Client: The target is the mercuric transport protein periplasmic component from Alphaproteobacteria: MKSLLYATVSAIYLLAPGAVFAAEKTVRIEVTGLFCASCPYIAAKAITSVKSAKITDGFYDADRELAQFVVQFDDEVTTVQAIVQSPVEYGYPTTIVEQPPEKS

The starting nanobody, numbered sequentially, is: QVQLQESGGGLVQAGDSLRLSCAASGRTGSIKYMGWFRQAPGKEREFVAASGSSTEYADSVKGRFTISRNNAKNTVYLQMNSLKPEDTAVYYCVALTMTPIGGTSVGRIREYWGQGTQVTVSS

Computed backbone of the complex, before any changes:
């Protein structure tokens, strides 16, 4: 007689199919007023403190005192507005950089 | 291009201490900042501490946590003293890099995350 050694395959919760539930979005933002060497990292810290938000790419142009960041986020958890406002709360003006629609 | 590996998490009692480590490997010469974020279940991720051109702490950990760095080992440490149940979270190491673009004054910024280490503080 075999006991239920393997009766609940449903209990095998491999990395949860919930990984499919996350709606990952990206936004490109431009942050200005970055006149100091540490300023772009303060702005990056602010962005990274927003729920789900992660920086996947970016640049800093010291001559123009600005940076751009590509920010990945879960739109079920946060908004583009929250991301844009995060450097603003540290005194760094921030705008959305939108690409034109593709004509293809 | 940079990999981060945390260690030192665990289960402790309130009032205890823990020391977290984060070792960076790969192209570590471009790292400008290393630091720690934490996230408790169901809560917002929050900044804890960073070491770069200066040292910064979240208000909630000032006086209890100390960040330090061993540049020869490309490792950042977080000494956590007087731990409270509210410090229970997954602790993530984060690094920011900047590398020059094509001999310009423009630097490419990248952000790297570790896998996280669990810290649980029981009362």
């Amino acid at each position: 007689m075999k006991s239920l050694l393997y009766a609940t395959v449903s209990a095998i919760y491999l990395l949860a199919p919930g990984a499919v539930f996350a709606a990952e979005k990206t936004v490109r933002i431009e942050v200005t007023g970055l006149f100091c060497a540490s300023c772009p990292y303060i702005a990056a810290k602010a962005i990274t403190s927003v729920k789900s938000a992660k920086i996947t790419d970016g640049f800093y142009d010291a001559d123009r005192e600005l940076a751009q960041f590509v920010v990945q986020f879960d739109d079920e958890v946060t908004t583009v507005q929250a991301i844009v406002q995060s450097p603003v709360e540290y005194g760094y003006p921030t705008t959305i950089v939108e690409q034109p629609p593709e004509k293809s | 291009q940079v990999q981060l590996q945390e260690s030192g998490g665990g289960l402790v009692q309130a009032g205890d201490s823990l020391r977290l480590s984060c070792a960076a490997s790969g192209r570590t010469g471009s790292i400008k900042y290393m630091g720690w974020f934490r996230q408790a279940p169901g809560k917002e991720r929050e900044f804890v501490a960073a070491s770069g051109s200066s040292t910064e702490y979240a208000d909630s950990v000032k006086g209890r946590f100390t960040i330090s760095r061993n540049n020869a080992k490309n490792t950042v440490y977080l000494q956590m003293n007087s731990l409270k149940p509210e410090d229970t979270a997954v602790y993530y190491c984060v690094a920011l890099t900047m590398t020059p673009i094509g001999g310009t004054s423009v630097g490419r910024i990248r952000e790297y995350w570790g896998q996280g280490t669990q810290v649980t503080v029981s009362s």

Consultant: Every structure and binding outcome discussed here is computed rather than measured.

Client: What does S54N+G107Y do to the nanobody?

Consultant: It is predicted to bind more tightly and becomes the parent sequence. In CDR3, Y107 keeps glycine's backbone hydrogen bond with target Y60 and adds side-chain packing against it. That may explain the gain, since CDR2 position 54 has no stable contact before or after, but neither mutation is tested alone.

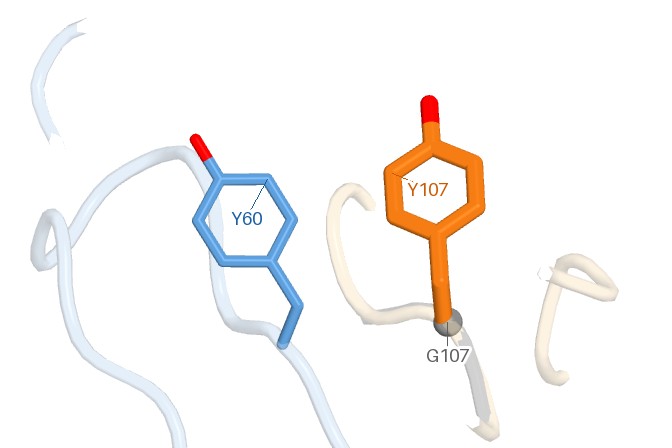
G107Y beside target Y60, with the old side chain gray, the new one orange and target residues blue. Dashes in these pictures mark polar contacts in a single prediction; the discussion ignores those that don't recur across predictions.

Client: And R108Y+I109L, both in CDR3?

Consultant: Computed binding goes down, so the parent stays. Y108 replaces a salt bridge to target D57 with a hydrogen bond. L109 retains isoleucine's contacts with target G58, F59, Y60 and F69. Either the lost charge or a subtly different fit could be responsible.

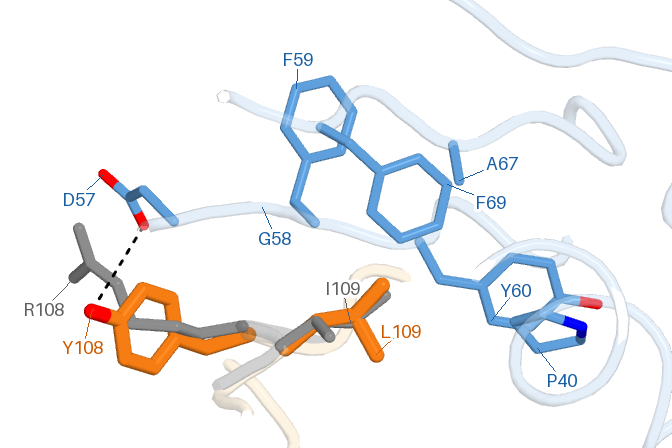
R108Y+I109L with target D57, G58, F59, Y60 and F69.

Client: How about Y33H+V106T?

Consultant: This variant is expected to reduce affinity and is dropped. H33 in CDR1 still touches target Y41, but binder A50 no longer does. T106 in CDR3 keeps target F59 and loses D61. Both substitutions may leave the packing less complete.

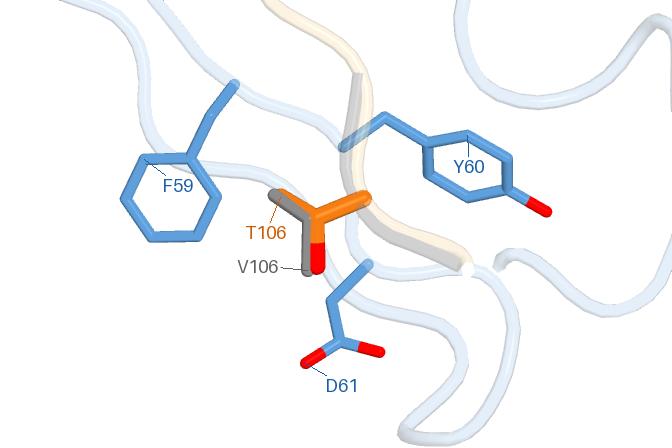
V106T near target F59, Y60 and D61.

Client: What follows from V106W+R108H+E111N?

Consultant: It is predicted to bind much more weakly. W106 adds a hydrogen bond to target D61, but H108 trades the D57 salt bridge for contact with F59. The shorter N111, also in CDR3, loses glutamate's hydrogen bonds to target T48 and I55 and hardly reaches either. Those losses plausibly dominate, and the parent stays.

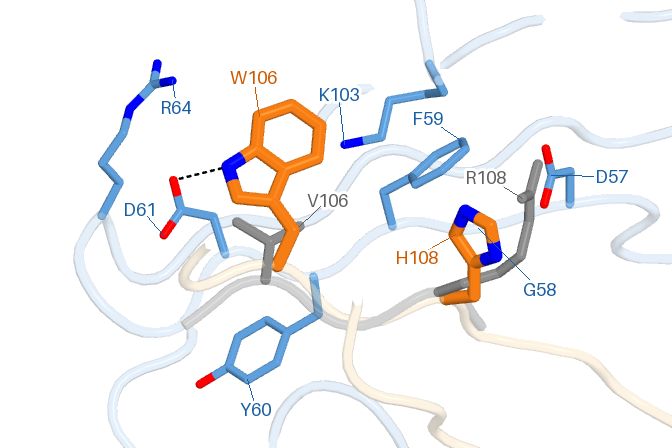
V106W+R108H with target D57, F59 and D61.

Client: What about Y33E+A50G?

Consultant: The pair is predicted to diminish binding and is discarded. E33 still meets target Y41, while glycine removes the CDR2 methyl group that rested against it. That aromatic ring probably prefers less polar, more complete cover.

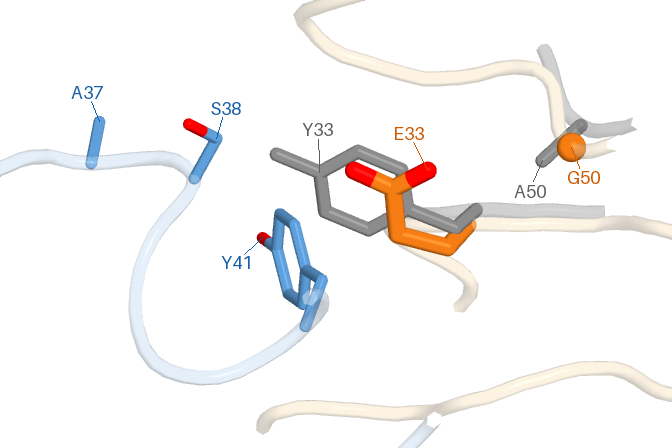
Y33E+A50G near target S38 and Y41.

Client: And R110L+E111Q in CDR3?

Consultant: Computed binding is about the same, so the parent stands. L110 lies against target D57 without arginine's salt bridge, and Q111 preserves the hydrogen bonds to target T48 and the I55 backbone. Neither charge appears essential in this combination.

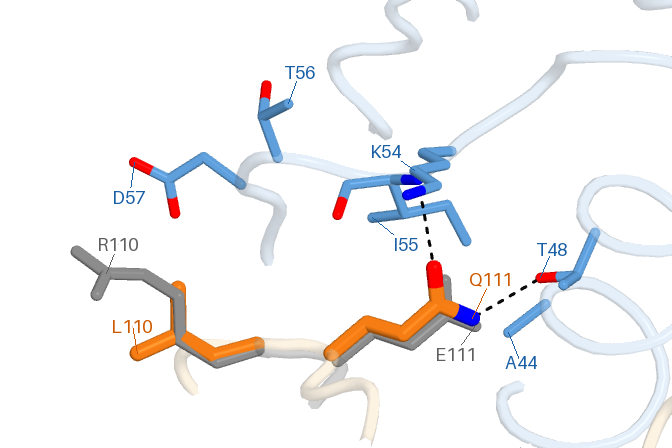
R110L+E111Q with target T48, I55 and D57.

Client: What does T28I+Y107Q+E111L give?

Consultant: Predicted affinity hardly moves, and nothing is kept. CDR1 position 28 remains without steady contact. Q107 holds the backbone bond to target Y60 but loses the packing. L111 gives up its contacts with target T48 while still touching I55, suggesting that a nonpolar side chain can serve there.

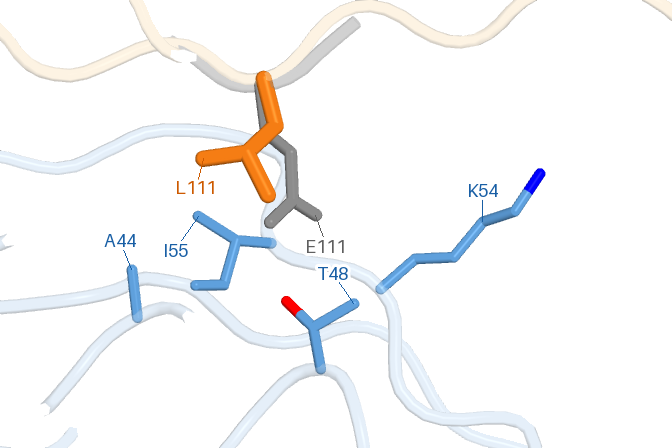
E111L near target T48 and I55.

Client: How does R110M+E111F fare?

Consultant: Computed binding falls sharply, ruling it out. M110 loses the salt bridge and only grazes target T56 and D57. F111 leaves I55 for the target's helix at Y41 and A44, and framework F37 loses target T48. The ring may be too bulky for glutamate's site.

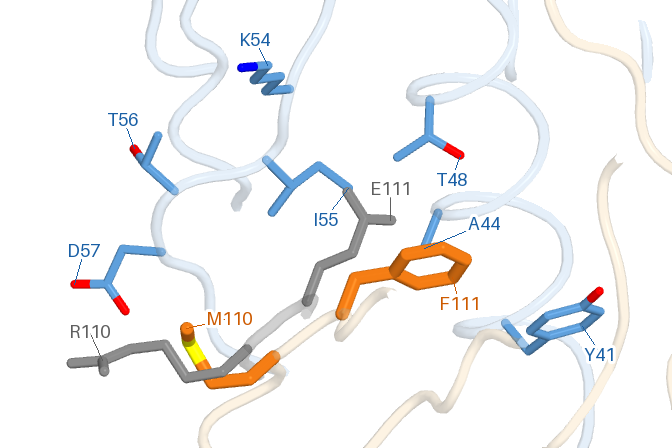
R110M+E111F with target Y41, A44, T48, I55 and D57.

Client: And L96I+E111T?

Consultant: This is predicted to bind more weakly and is set aside. I96 in CDR3 touches target A44 instead of Y41, and T111 keeps I55 but loses T48. Framework F47 also loses target K45. Branching close to the backbone may fit these positions poorly.

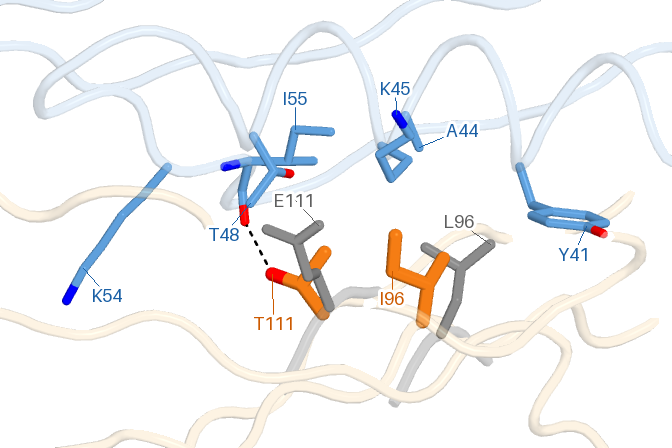
L96I+E111T with target Y41, A44, T48 and I55.

Client: What happens with N54Y+L96Y?

Consultant: Affinity is expected to stay about level, leaving the parent in place. Y54 gains contact with target I42, and Y96 exchanges Y41 for A44 and a hydrogen bond to T48. Binder A50 and I109 lose packing on target Y41 and G58, respectively, so gains and losses may cancel.

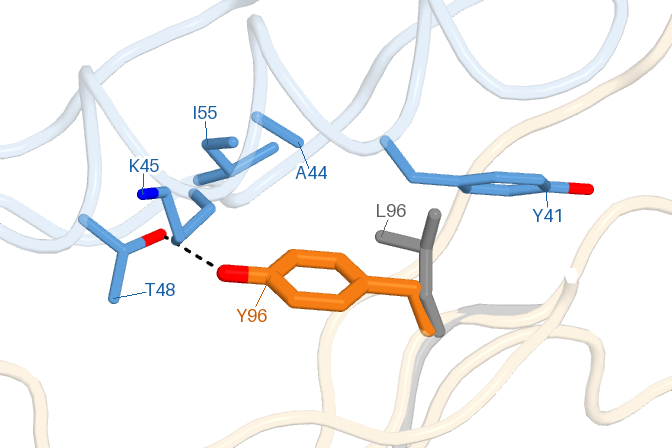
L96Y with target Y41, A44 and T48.

Client: What about E56F+E111L?

Consultant: The pair is predicted to boost binding and becomes the parent sequence. In CDR2, F56 exchanges a salt bridge with target K45 for packing against S38, Y41 and I42. L111 again keeps only target I55. Covering the helix's nonpolar surface may be worth more than an exposed ion pair, though the variant doesn't isolate F56.

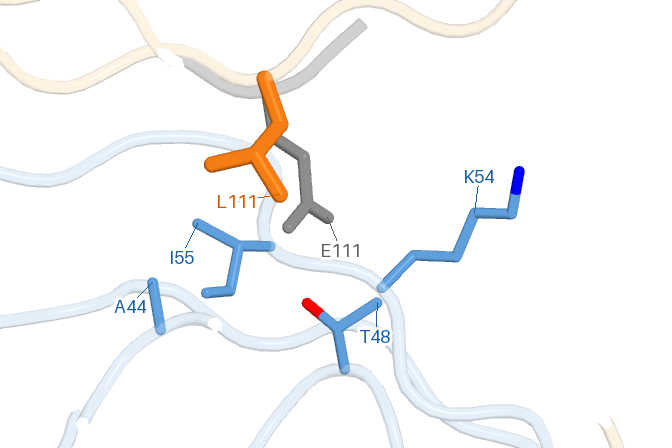
E111L beside target A44, T48 and I55.

Client: And V106D+Y107H?

Consultant: Computed binding drops steeply, so the parent stays. D106 still touches target F59 but puts a negative charge near D61, which likely repels it. H107 preserves the backbone bond to target Y60, while binder S105 loses its backbone bond to A62.

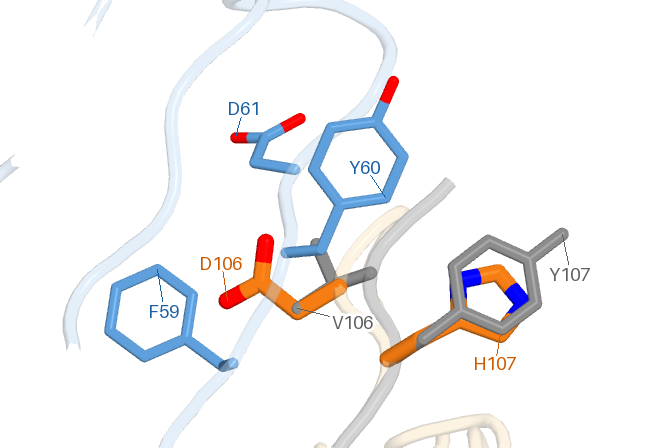
V106D+Y107H with target F59, Y60 and D61.

Client: What comes of Y33M+I109Y+R110N?

Consultant: It is expected to reduce affinity greatly and is dropped. No reliable binding arrangement emerges, so the new contacts are unknown. In the parent, Y33 engages target S38 and Y41, R110 pairs with D57, and I109 nestles against G58, F59, Y60 and F69, where tyrosine might be too large.

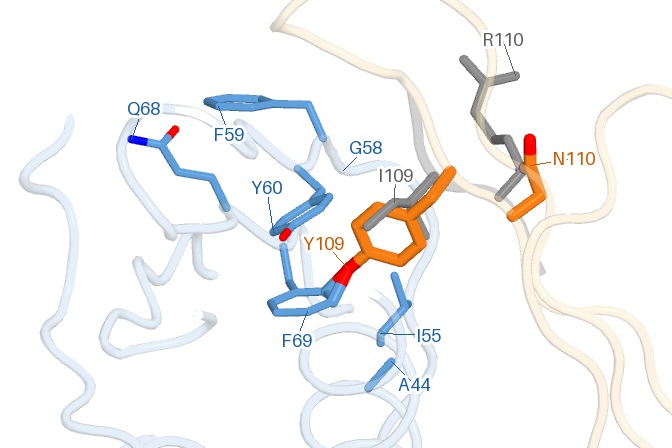
I109Y+R110N near target G58, F59, Y60 and F69.

Client: How about L96I+R108K+L111P?

Consultant: This is predicted to bind far more weakly and is not kept. K108 forms a salt bridge with target D57, which the parent's R108 now only brushes. However, I96 loses target Y41, as do binder A50 and F56. P111 still touches target I55 but may distort CDR3. Uncovering Y41 plausibly outweighs the recovered ion pair.

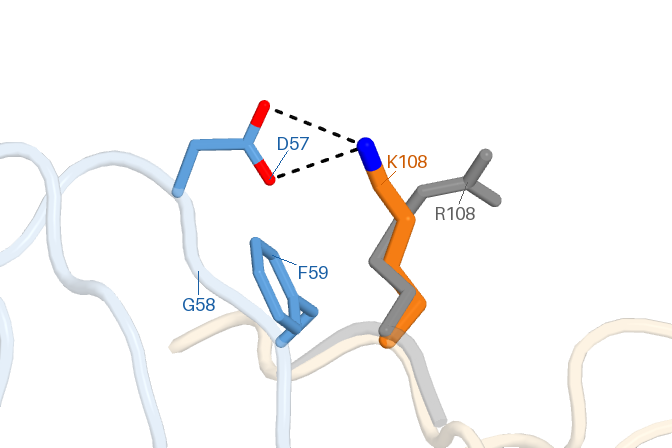
R108K with target D57, G58 and F59.

Client: And G29S+L96F+V106I?

Consultant: These are expected to enhance affinity, and the variant becomes the parent sequence. F96 extends leucine's contact with target Y41 to P40 and A44. I106 keeps target F59 and D61, and binder S105 gains a hydrogen bond to D61. CDR1 position 29 has no steady contact either way. Broader helix packing is a plausible cause, but the contributions cannot be separated.

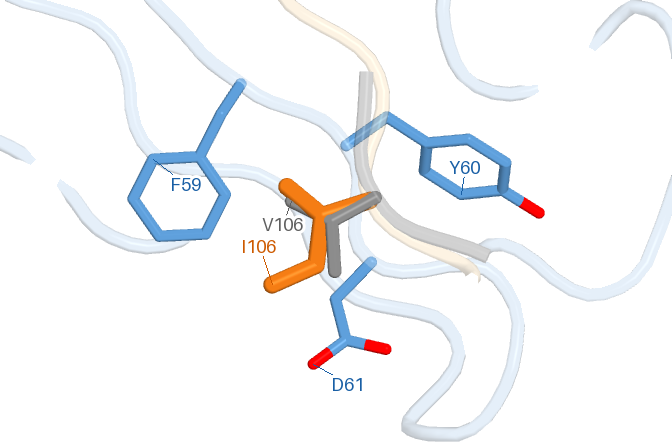
V106I with target F59, Y60 and D61.

Client: What does I106R+R108A do?

Consultant: Computed binding is essentially unchanged, so the parent stands. R106 retains the packing and adds a salt bridge to target D61, perhaps offset by nearby target R64 and the loss of binder S105's hydrogen bond to D63. A108, like the arginine it replaces, only skims target G58 and F59.

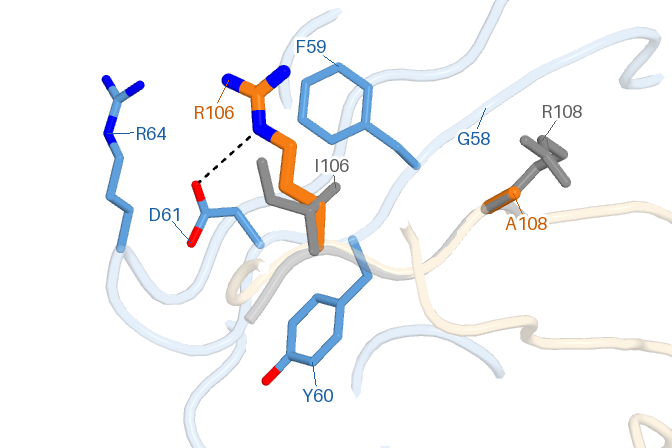
I106R+R108A with target G58, F59, D61 and R64.

Client: And F96P+L111R?

Consultant: The pair is predicted to diminish binding severely and is discarded. The complex is too uncertain to assign contacts. Proline removes the ring covering target P40, Y41 and A44, and arginine puts a charge where leucine met I55. Either could be disruptive.

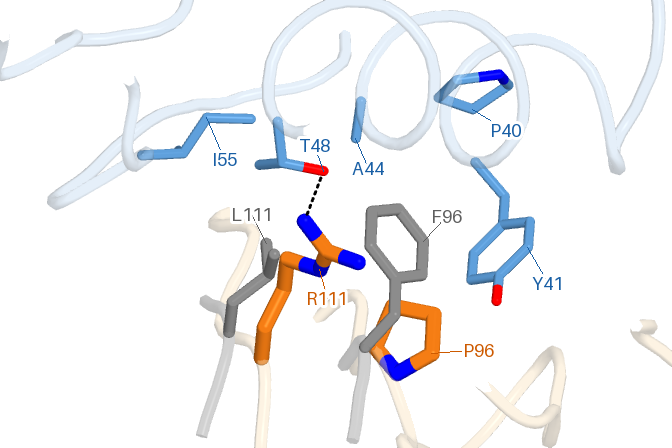
F96P+L111R with target P40, Y41, A44 and I55.

Client: What about S53D+R108K+I109G?

Consultant: Computed binding goes down markedly, again without a dependable pose, and the parent stays. S53 in CDR2 hydrogen-bonds to target S38 in the parent, while R108 makes little contact. Glycine strips away the I109 side chain that fits against target F59, Y60 and F69, a likely but unisolated cause.

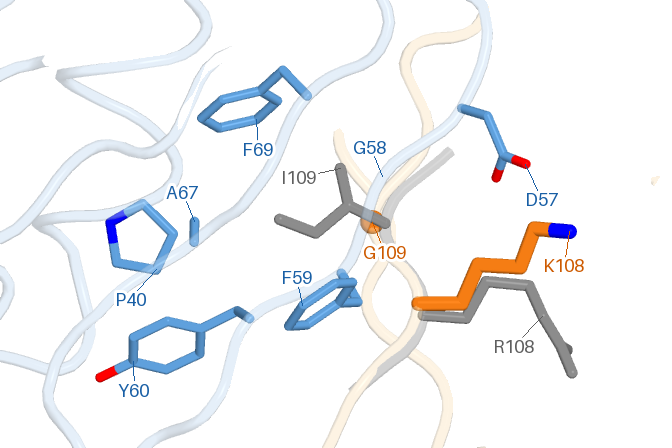
R108K+I109G near target D57, G58, F59, Y60 and F69.

Client: Which design comes out best overall?

Consultant: The one carrying G29S+S54N+E56F+L96F+V106I+G107Y+E111L is predicted to bind much more tightly than the start, with a confidently modelled interface: QVQLQESGGGLVQAGDSLRLSCAASGRTSSIKYMGWFRQAPGKEREFVAASGSNTFYADSVKGRFTISRNNAKNTVYLQMNSLKPEDTAVYYCVAFTMTPIGGTSIYRIRLYWGQGTQVTVSS

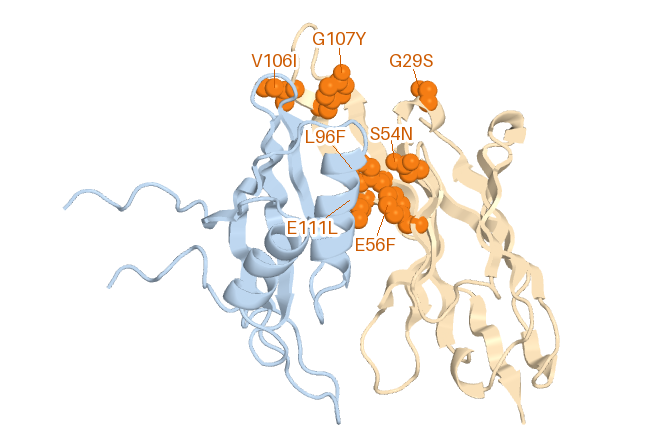
The final complex, with the target pale blue, the binder pale orange and side chains that differ from the start as orange spheres.

Client: So what does this target want from a binder?

Consultant: The predictions favor covering two surfaces. On the target's helix, Y41 and its neighbours suit aromatic side chains at binder positions 33, 56 and 96, supported by A50. Binder Y33, S53 and N54 hydrogen-bond to target S38, while framework F37, R45 and W113 hold T48.

Along the target's strand, the predictions favor backbone bonds from binder 107 and 109 to Y60 and G58, with isoleucine at 109 reaching F69. Position 106 suits isoleucine against target F59, though arginine is tolerated, and 111 suits leucine against I55. Binder S105 bonds to target D61 through D63, and R110 pairs with D57, but extra salt bridges bring no dependable predicted gain.

The predictions argue against an acid at 106, isoleucine or proline at 96, and drastic size changes at 109. At 111 they disfavor short polar residues, phenylalanine, proline and arginine. Each of these appears only alongside other mutations, so the individual warnings remain inferences.